Q: The target is the PRD domain of AcpA, a capsule synthesis regulator from Bacillus anthracis: PFTEYKEEMLIDYINYIEEKLEIVFYSNDKRRMAFIMTILFKRIKQGHKVKFSEWIIKETMESIYYKKIFEGKNVIKVNKNRSLNIEEQVLLVIMVKLSRYVSKDE

The starting design is a 70-residue minibinder: MSEVEGPLEFARRKIRERLEEIGQGKSVNKIAKMIADLFSPKSKRGKIVAQEIARILAKALVDFYEELMQ

Co-folded model of the target and the binder:
Amino acid sequence: PFTEYKEEMLIDYINYIEEKLEIVFYSNDKRRMAFIMTILFKRIKQGHKVKFSEWIIKETMESIYYKKIFEGKNVIKVNKNRSLNIEEQVLLVIMVKLSRYVSKDE
Amino acid sequence: MSEVEGPLEFARRKIRERLEEIGQGKSVNKIAKMIADLFSPKSKRGKIVAQEIARILAKALVDFYEELMQ
């Protein structure tokens, strides 16, 4: 059910984002991200669409966050042999945009 | 005396709490409000996005609860 993605992999996604954006999330924000990811990745895997409004999708995919995380050669994989689909990518970037963090280089 | 939960422990606890509330008959709208209260958005756009995510999460939890009851 919720552990089909292996819970440890969810932390790996958060760590990957921290590395690509050169940031450190606050602990409470990591907690909320884990809650969101556990639920919504399961829903997407079940074949349900996560229906964000079109303006949210467009704004997200045009953001510097999306560009830094997904427009390079490295793609976060849901398991060893799969990349994230567009809905999963948008979800991850939205989670980053809703979270607080500090920049490592400031 | 550290009692700070890790992210996975927090996620498991929050999911359990919402599923219990669903089993008690709370509506999807009430579940969504409880989820939305976990966010602290700083802007009007952020609030709208957080509310949208909360509604999606509540629906997913209701669907999951119904699957468990089969």
């Amino acid at each position: 059910p919720f552990t089909e993605y292996k819970e440890e992999m969810l932390i790996d996604y958060i760590n990957y984002i921290e590395e690509k954006l050169e940031i450190v999330f606050y602990s409470n924000d990591k907690r909320r991200m884990a809650f969101i990811m556990t639920i919504l990745f399961k829903r997407i895997k079940q074949g349900h669409k996560v229906k964000f409004s079109e303006w949210i999708i467009k704004e997200t995919m045009e953001s510097i966050y999306y560009k830094k995380i997904f427009e390079g050669k490295n793609v976060i994989k849901v398991n060893k042999n799969r990349s994230l689909n567009i809905e999963e990518q948008v979800l991850l970037v939205i989670m980053v945009k809703l979270s607080r963090y500090v920049s490592k280089d400031e | 005396m550290s009692e700070v939960e890790g992210p996975l422990e927090f996620a498991r606890r929050k999911i359990r709490e919402r599923l219990e509330e669903i089993g008690q008959g709370k509506s999807v709208n009430k579940i969504a409000k409880m989820i939305a209260d976990l966010f602290s958005p700083k802007s009007k756009r952020g609030k709208i996005v957080a509310q949208e995510i909360a509604r999606i999460l509540a629906k997913a939890l209701v669907d999951f609860y119904e699957e468990l009851m089969q």

Where do they meet?

A: Binder helices 1 and 2 converge on target F35, while helix 3 runs from target W55 past I36 and I39 to R43. All structures and binding outcomes here are computed, not measured. Each design makes swaps in the baseline, the best binder so far.

Q: Binder P41, in the loop before helix 3, has no steady target contact. If P41V were made, would predicted binding suffer?

A: No, it is predicted to improve greatly. V41 packs against target L98, and binder F39 gains target R32. Valine probably supplies a hydrophobic contact while freeing the backbone from proline's constraint. This becomes the baseline.

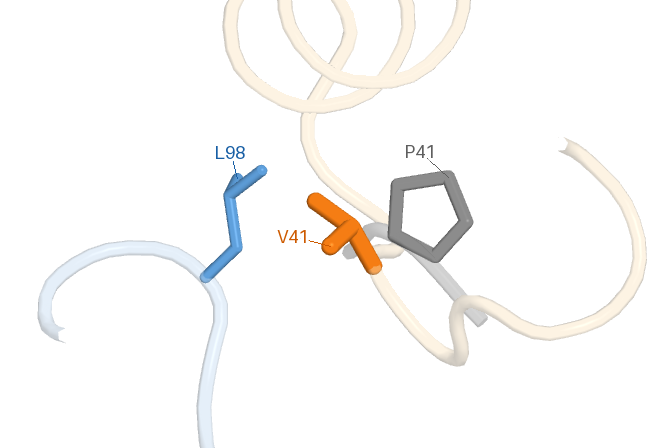
P41V beside target L98, with the old side chain gray, the new one orange and target residues blue. Each close-up shows one of several predicted models, with close polar atoms joined by dashes; the discussion ignores those that don't recur across predictions.

Q: Neighboring binder S40 also lacks a steady partner. Does S40P leave predicted affinity intact?

A: Yes, modelled affinity is about the same. P40 meets target R32 and R100, but helix 3 loses contact with target I36 and V50, perhaps cancelling the gain. The baseline stays.

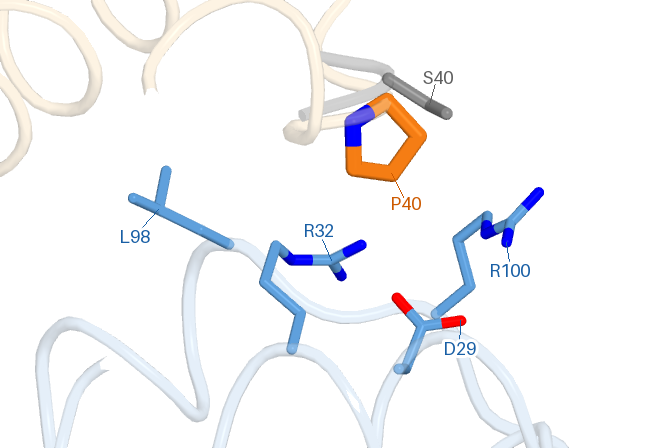
S40P with target D29, R32, L98 and R100.

Q: V4, in the binder's opening loop, makes no lasting target contact. What does V4N do to predicted affinity?

A: It reduces it sharply in the model, and is dropped. N4 finds no partner either. Binder I48 and V49 lose target W55, but nothing local explains the result.

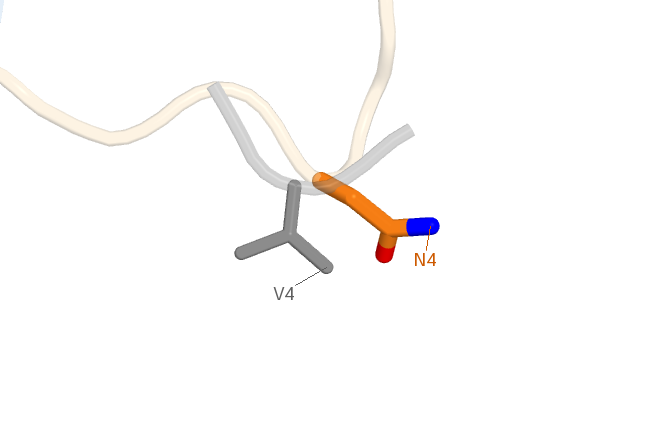
V4N, with no target residue close enough to draw.

Q: In binder helix 3, G46 grazes target L98, A60 meets target R43 and F64 meets target K42; loop residue S27 has no partner. Does S27T+G46L+A60E+F64I hurt predicted binding?

A: No, computed binding is essentially unchanged, so the baseline stands. L46 reaches target K97 and L98, E60 forms a salt bridge with target R43, and I64 also touches that arginine. Losses elsewhere, including binder I35 against target F35, may offset these gains.

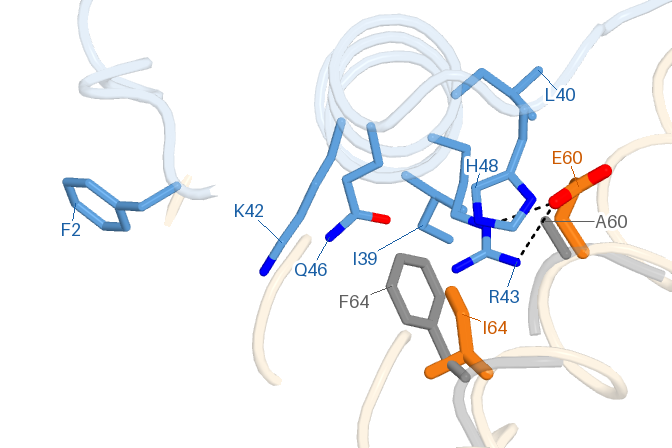
A60E+F64I amid target residues including L40, K42 and R43.

Q: Binder A11, in helix 1, sits against target A34 and F35, while binder G6 and L19 lack steady contacts. After G6E+A11M+L19V, is the binder expected to attach better?

A: No, it is expected to attach far less well, and is set aside. No reliable bound arrangement emerges. Methionine may crowd the space alanine fits, though no swap is isolated.

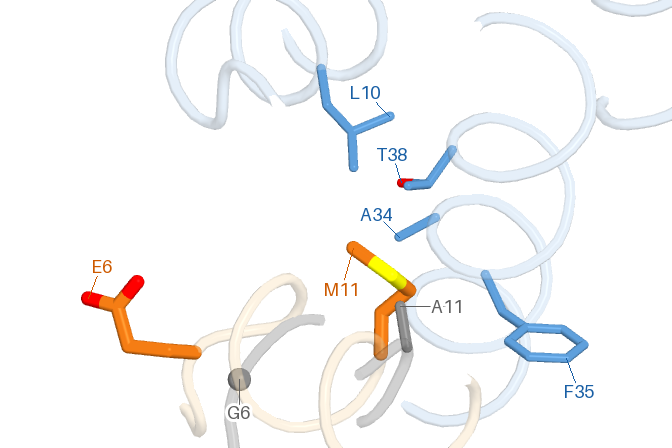
G6E+A11M with target L10, A34, F35 and T38.

Q: If that uncontacted loop glycine alone were changed, as G6H, would predicted binding suffer?

A: No, it would hold steady in the model. H6 touches target I11 while binder V41 loses target L98, possibly an even trade. The baseline keeps glycine.

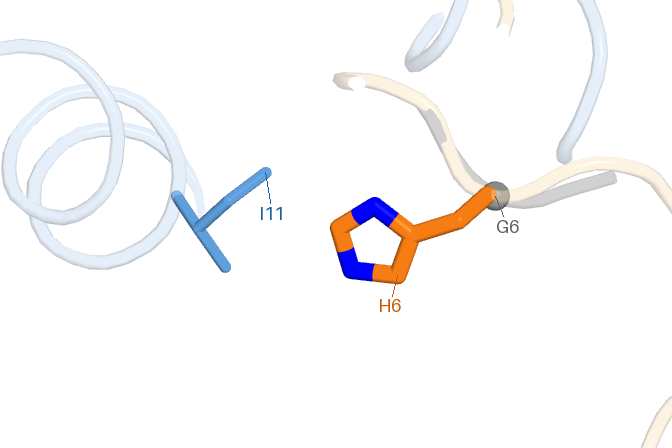
G6H beside target I11.

Q: Binder loop residue F39 touches target R32, I36, M95 and L98. In helix 3, I48 and V49 lean on target W55, and E52 hydrogen-bonds to target S53. Does F39W+I48W+V49W+E52L leave predicted affinity intact?

A: No, predicted affinity drops, and the swaps are not kept. The tryptophans all find contacts, with W49 reaching target I94, K97 and L98, but L52 loses the hydrogen bonds. That loss or the added bulk could be responsible.

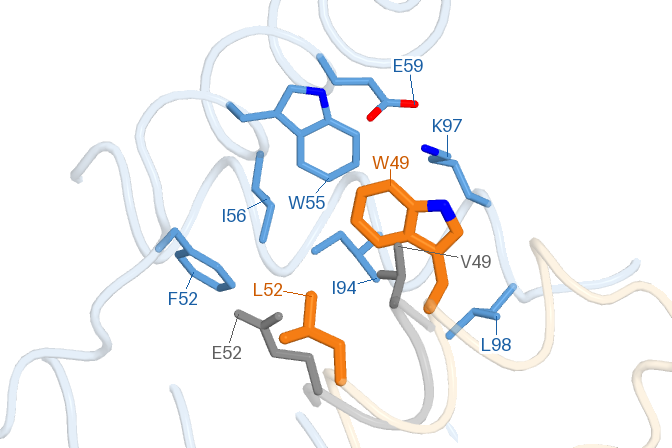
V49W+E52L amid target residues including W55, I56, I94 and L98.

Q: Binder E5 makes a backbone hydrogen bond to target R31, and P7 touches target I11 and K30. Binder R45 lies against target W55 and pairs with target E59. What does E5D+P7Q+R45H do to predicted affinity?

A: It reduces it greatly, leaving no trustworthy modelled placement, so the baseline holds. Losing proline's rigidity in helix 1 or arginine's charge and reach in helix 3 may matter.

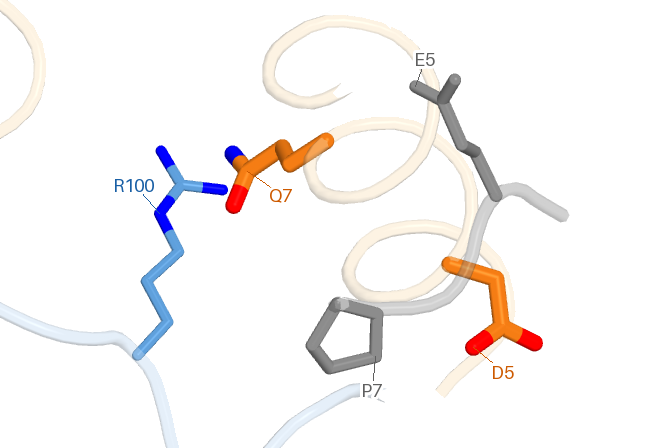
E5D+P7Q with target R100, the old binder overlaid on the new pose.

Q: Binder D63, in helix 3, forms a salt bridge with target R43. Does D63E hurt predicted binding?

A: Yes, it hurts binding in the prediction, and is left out. E63 keeps the bridge, yet distant contacts with target W55 and M95 are lost. The longer side chain might shift the helix in this particular background.

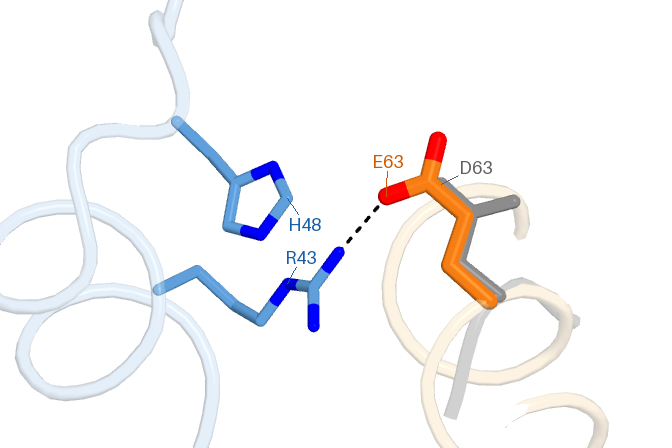
D63E with target R43 and H48.

Q: Binder I35, in helix 2, touches target F35. In helix 3, I53 meets target I36 and I94, and L61 meets target I39. After I35W+I53E+L61T, is the binder expected to attach better?

A: No, predicted attachment is far weaker, with no dependable pose, and the design is discarded. Burying glutamate among hydrophobic residues is a plausible cost, although the other swaps may contribute.

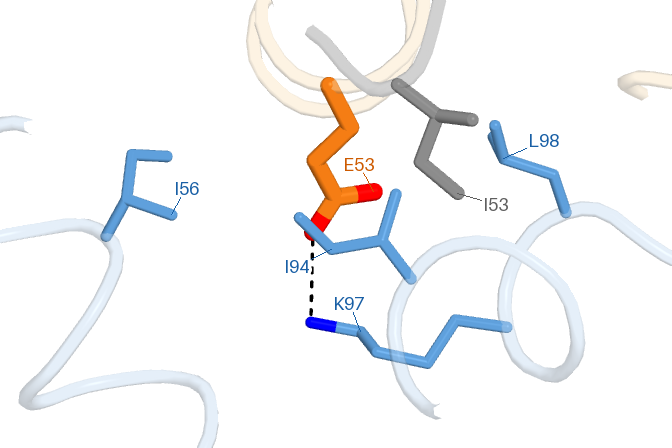
I53E with target I56, I94, K97 and L98, the old binder overlaid on the new pose.

Q: Binder I15, in helix 1, nestles against target F35, T38 and I39. If I15F were made, would predicted binding suffer?

A: Yes, modelled binding would suffer badly, so isoleucine stays. F15 keeps target T38 and I39 but trades target F35 for K42, and helix 3 loses contacts with target W55. The ring probably fits poorly enough to displace the binder.

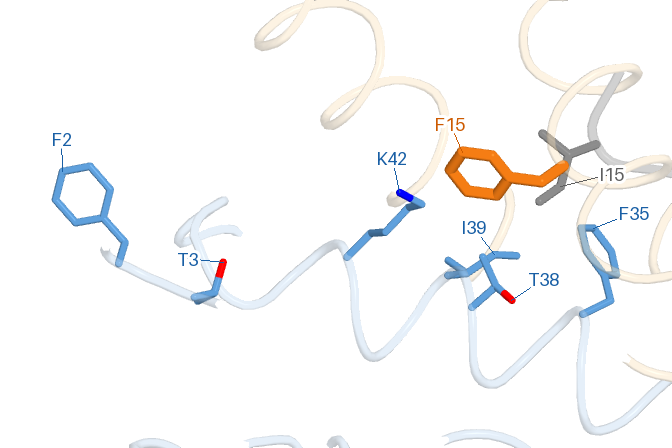
I15F amid target residues including F35, T38, I39 and K42.

Q: Binder F10, on the same helix, rests against target R31 and F35. Does F10Y leave predicted affinity intact?

A: Yes, computed affinity is intact. Y10 keeps the same partners, suggesting that the ring does the work and the hydroxyl is tolerated. The baseline is unchanged.

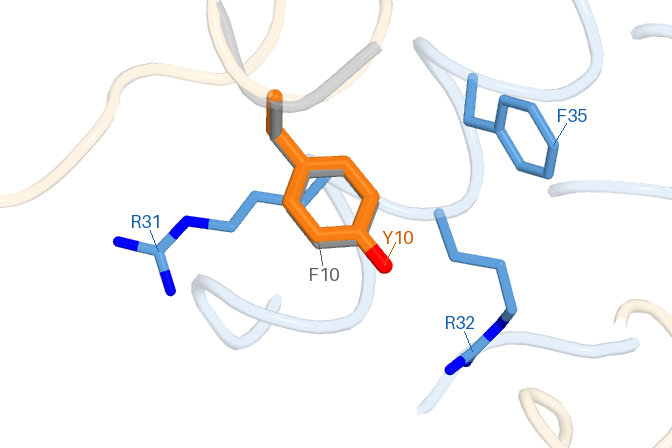
F10Y with target R31, R32 and F35.

Q: Binder L8, in helix 1, touches target E7 and I11; N29, in helix 2, has no partner. Binder G46 and A60 lie by target L98 and R43, respectively. What does L8F+N29D+G46L+A60S do to predicted affinity?

A: It leaves it about level in the model, so nothing carries forward. F8 adds target L10 and A34, and L46 packs against target L98. However, S60 only brushes the target and binder F10 loses target F35, so the effects may balance.

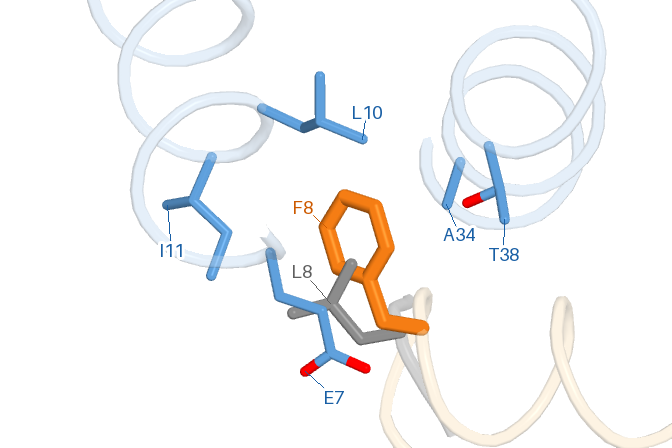
L8F with target E7, L10, I11, A34 and T38.

Q: Binder F39 contacts the patch around target I36, V49 touches target W55 and I56, and A60 and F64 meet target R43 and K42. Does F39Y+V49I+A60D+F64I hurt predicted binding?

A: Yes, it hurts modelled binding severely, and is rejected. D60 gains a salt bridge to target R43, but binder Y39 and I53 both lose target I36. A hydroxyl may suit that hydrophobic patch poorly, and aspartate can destabilize a helix; neither cause is isolated.

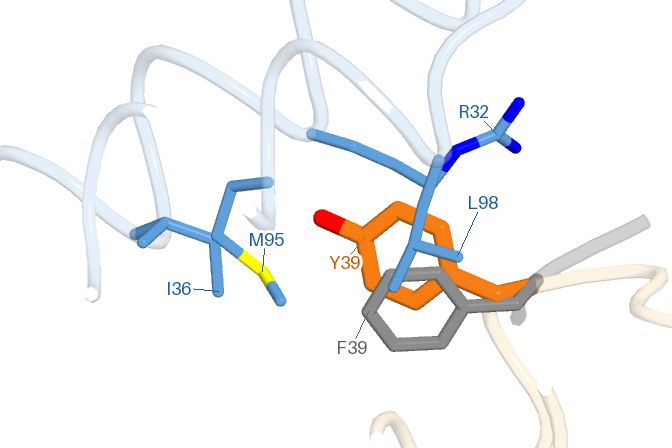
F39Y with target R32, I36, M95 and L98.

Q: Back at binder F10, against target R31 and F35, is the binder expected to attach better after F10K?

A: No, it is expected to attach far less well, and cannot be placed reliably. Lysine removes the ring and brings positive charge near target R31. Since tyrosine is tolerated, either could explain the drop. F10 stays.

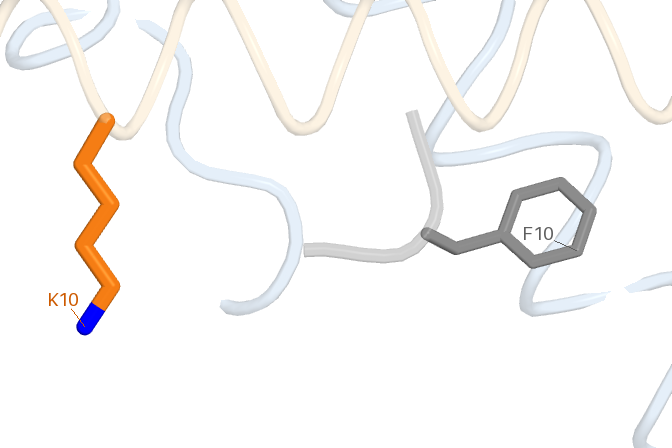
F10K, the old binder overlaid on the new pose, with no target residue close enough to draw.

Q: Binder L57, in helix 3, contacts target F35, I36, I39 and L40. Binder L8 touches target E7 and I11, and F64 touches target K42. If L8F+L57A+F64I were made, would predicted binding suffer?

A: No, predicted binding would improve, making this the baseline. F8 adds target L10 and A34, I64 meets target F2 and R43, and A57 only skims the surface. A smaller residue there may let the others settle. L8F and F64I also occur in designs that do not improve, but L57A never appears alone, so credit goes to the combination.

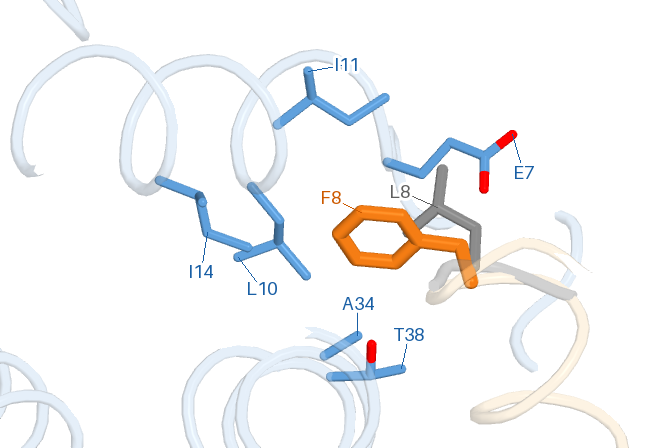
L8F with target E7, L10, I11, I14, A34 and T38.

Q: Binder V4 now brushes target R31, and S40 grazes target R32 and R100. Binder I53 touches target I36 and I94, while D63 pairs with target R43. Does V4N+S40P+I53L+D63E leave predicted affinity intact?

A: Predicted affinity actually rises slightly, and this becomes the baseline. P40 packs against target R32 and R100, L53 trades target I94 for F52, E63 keeps the bridge, and N4 has no steady partner. V4N and D63E are each unfavorable alone on the earlier baseline, so their effects seem to depend on context; the contacts do not show why.

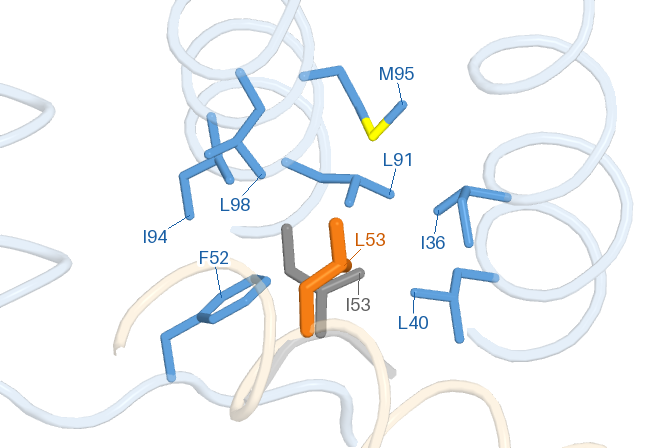
I53L amid target residues including I36, F52 and I94.

Q: Binder A11 still sits against target A34 and F35. What does A11V do to predicted affinity?

A: It reduces it in the model, so alanine stays. V11 adds target T38, but binder P7 loses target K30 and R31, and binder F8 loses target L10. The larger side chain probably nudges helix 1 aside, consistent with the design containing A11M.

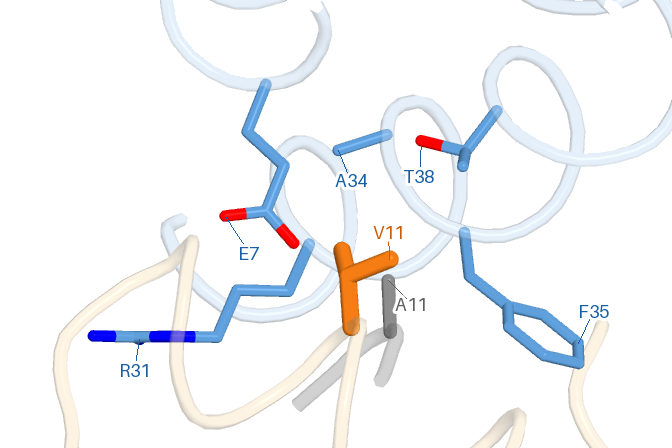
A11V with target E7, R31, A34, F35 and T38.

Q: Which design ranks best overall?

A: The one carrying V4N+L8F+S40P+P41V+I53L+L57A+D63E+F64I, predicted to bind far better than the start, with a confidently modelled interface: MSENEGPFEFARRKIRERLEEIGQGKSVNKIAKMIADLFPVKSKRGKIVAQELARIAAKALVEIYEELMQ

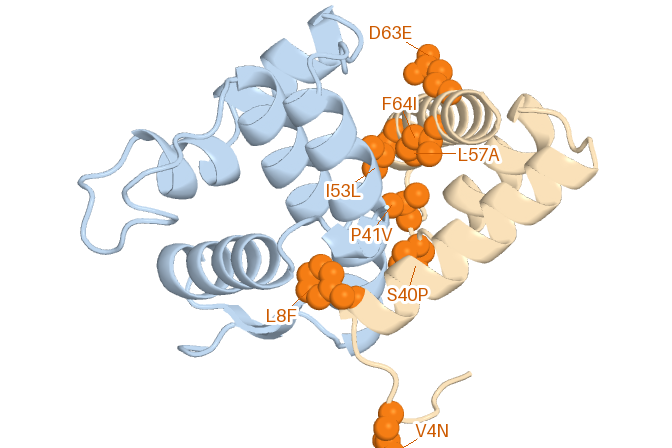
The final complex, target pale blue and binder pale orange, with side chains that differ from the start as orange spheres.

Q: What does this target want from a binder?

A: The predictions favor closely fitted hydrophobic packing around target F35: an aromatic ring at binder position 10, a small alanine at 11 and isoleucine at 15. In the binder loop, they favor valine at 41 against target L98, the clearest single gain, with F39 retained against target I36.

Along binder helix 3, the favored design keeps an aliphatic residue at 53 and polar partners on either side: R45 for target E59, E52 for target S53, and acidic residues at 63 and 67 for target R43. Binder F8, A57 and I64 are supported only as a group, as are N4, P40, L53 and E63.

The predictions argue against extra bulk at binder positions 11 and 15, lysine at 10 and, less certainly, charge at 53 or larger aromatics at 39. They do not consistently reward an added contact or salt bridge, especially when packing elsewhere is lost.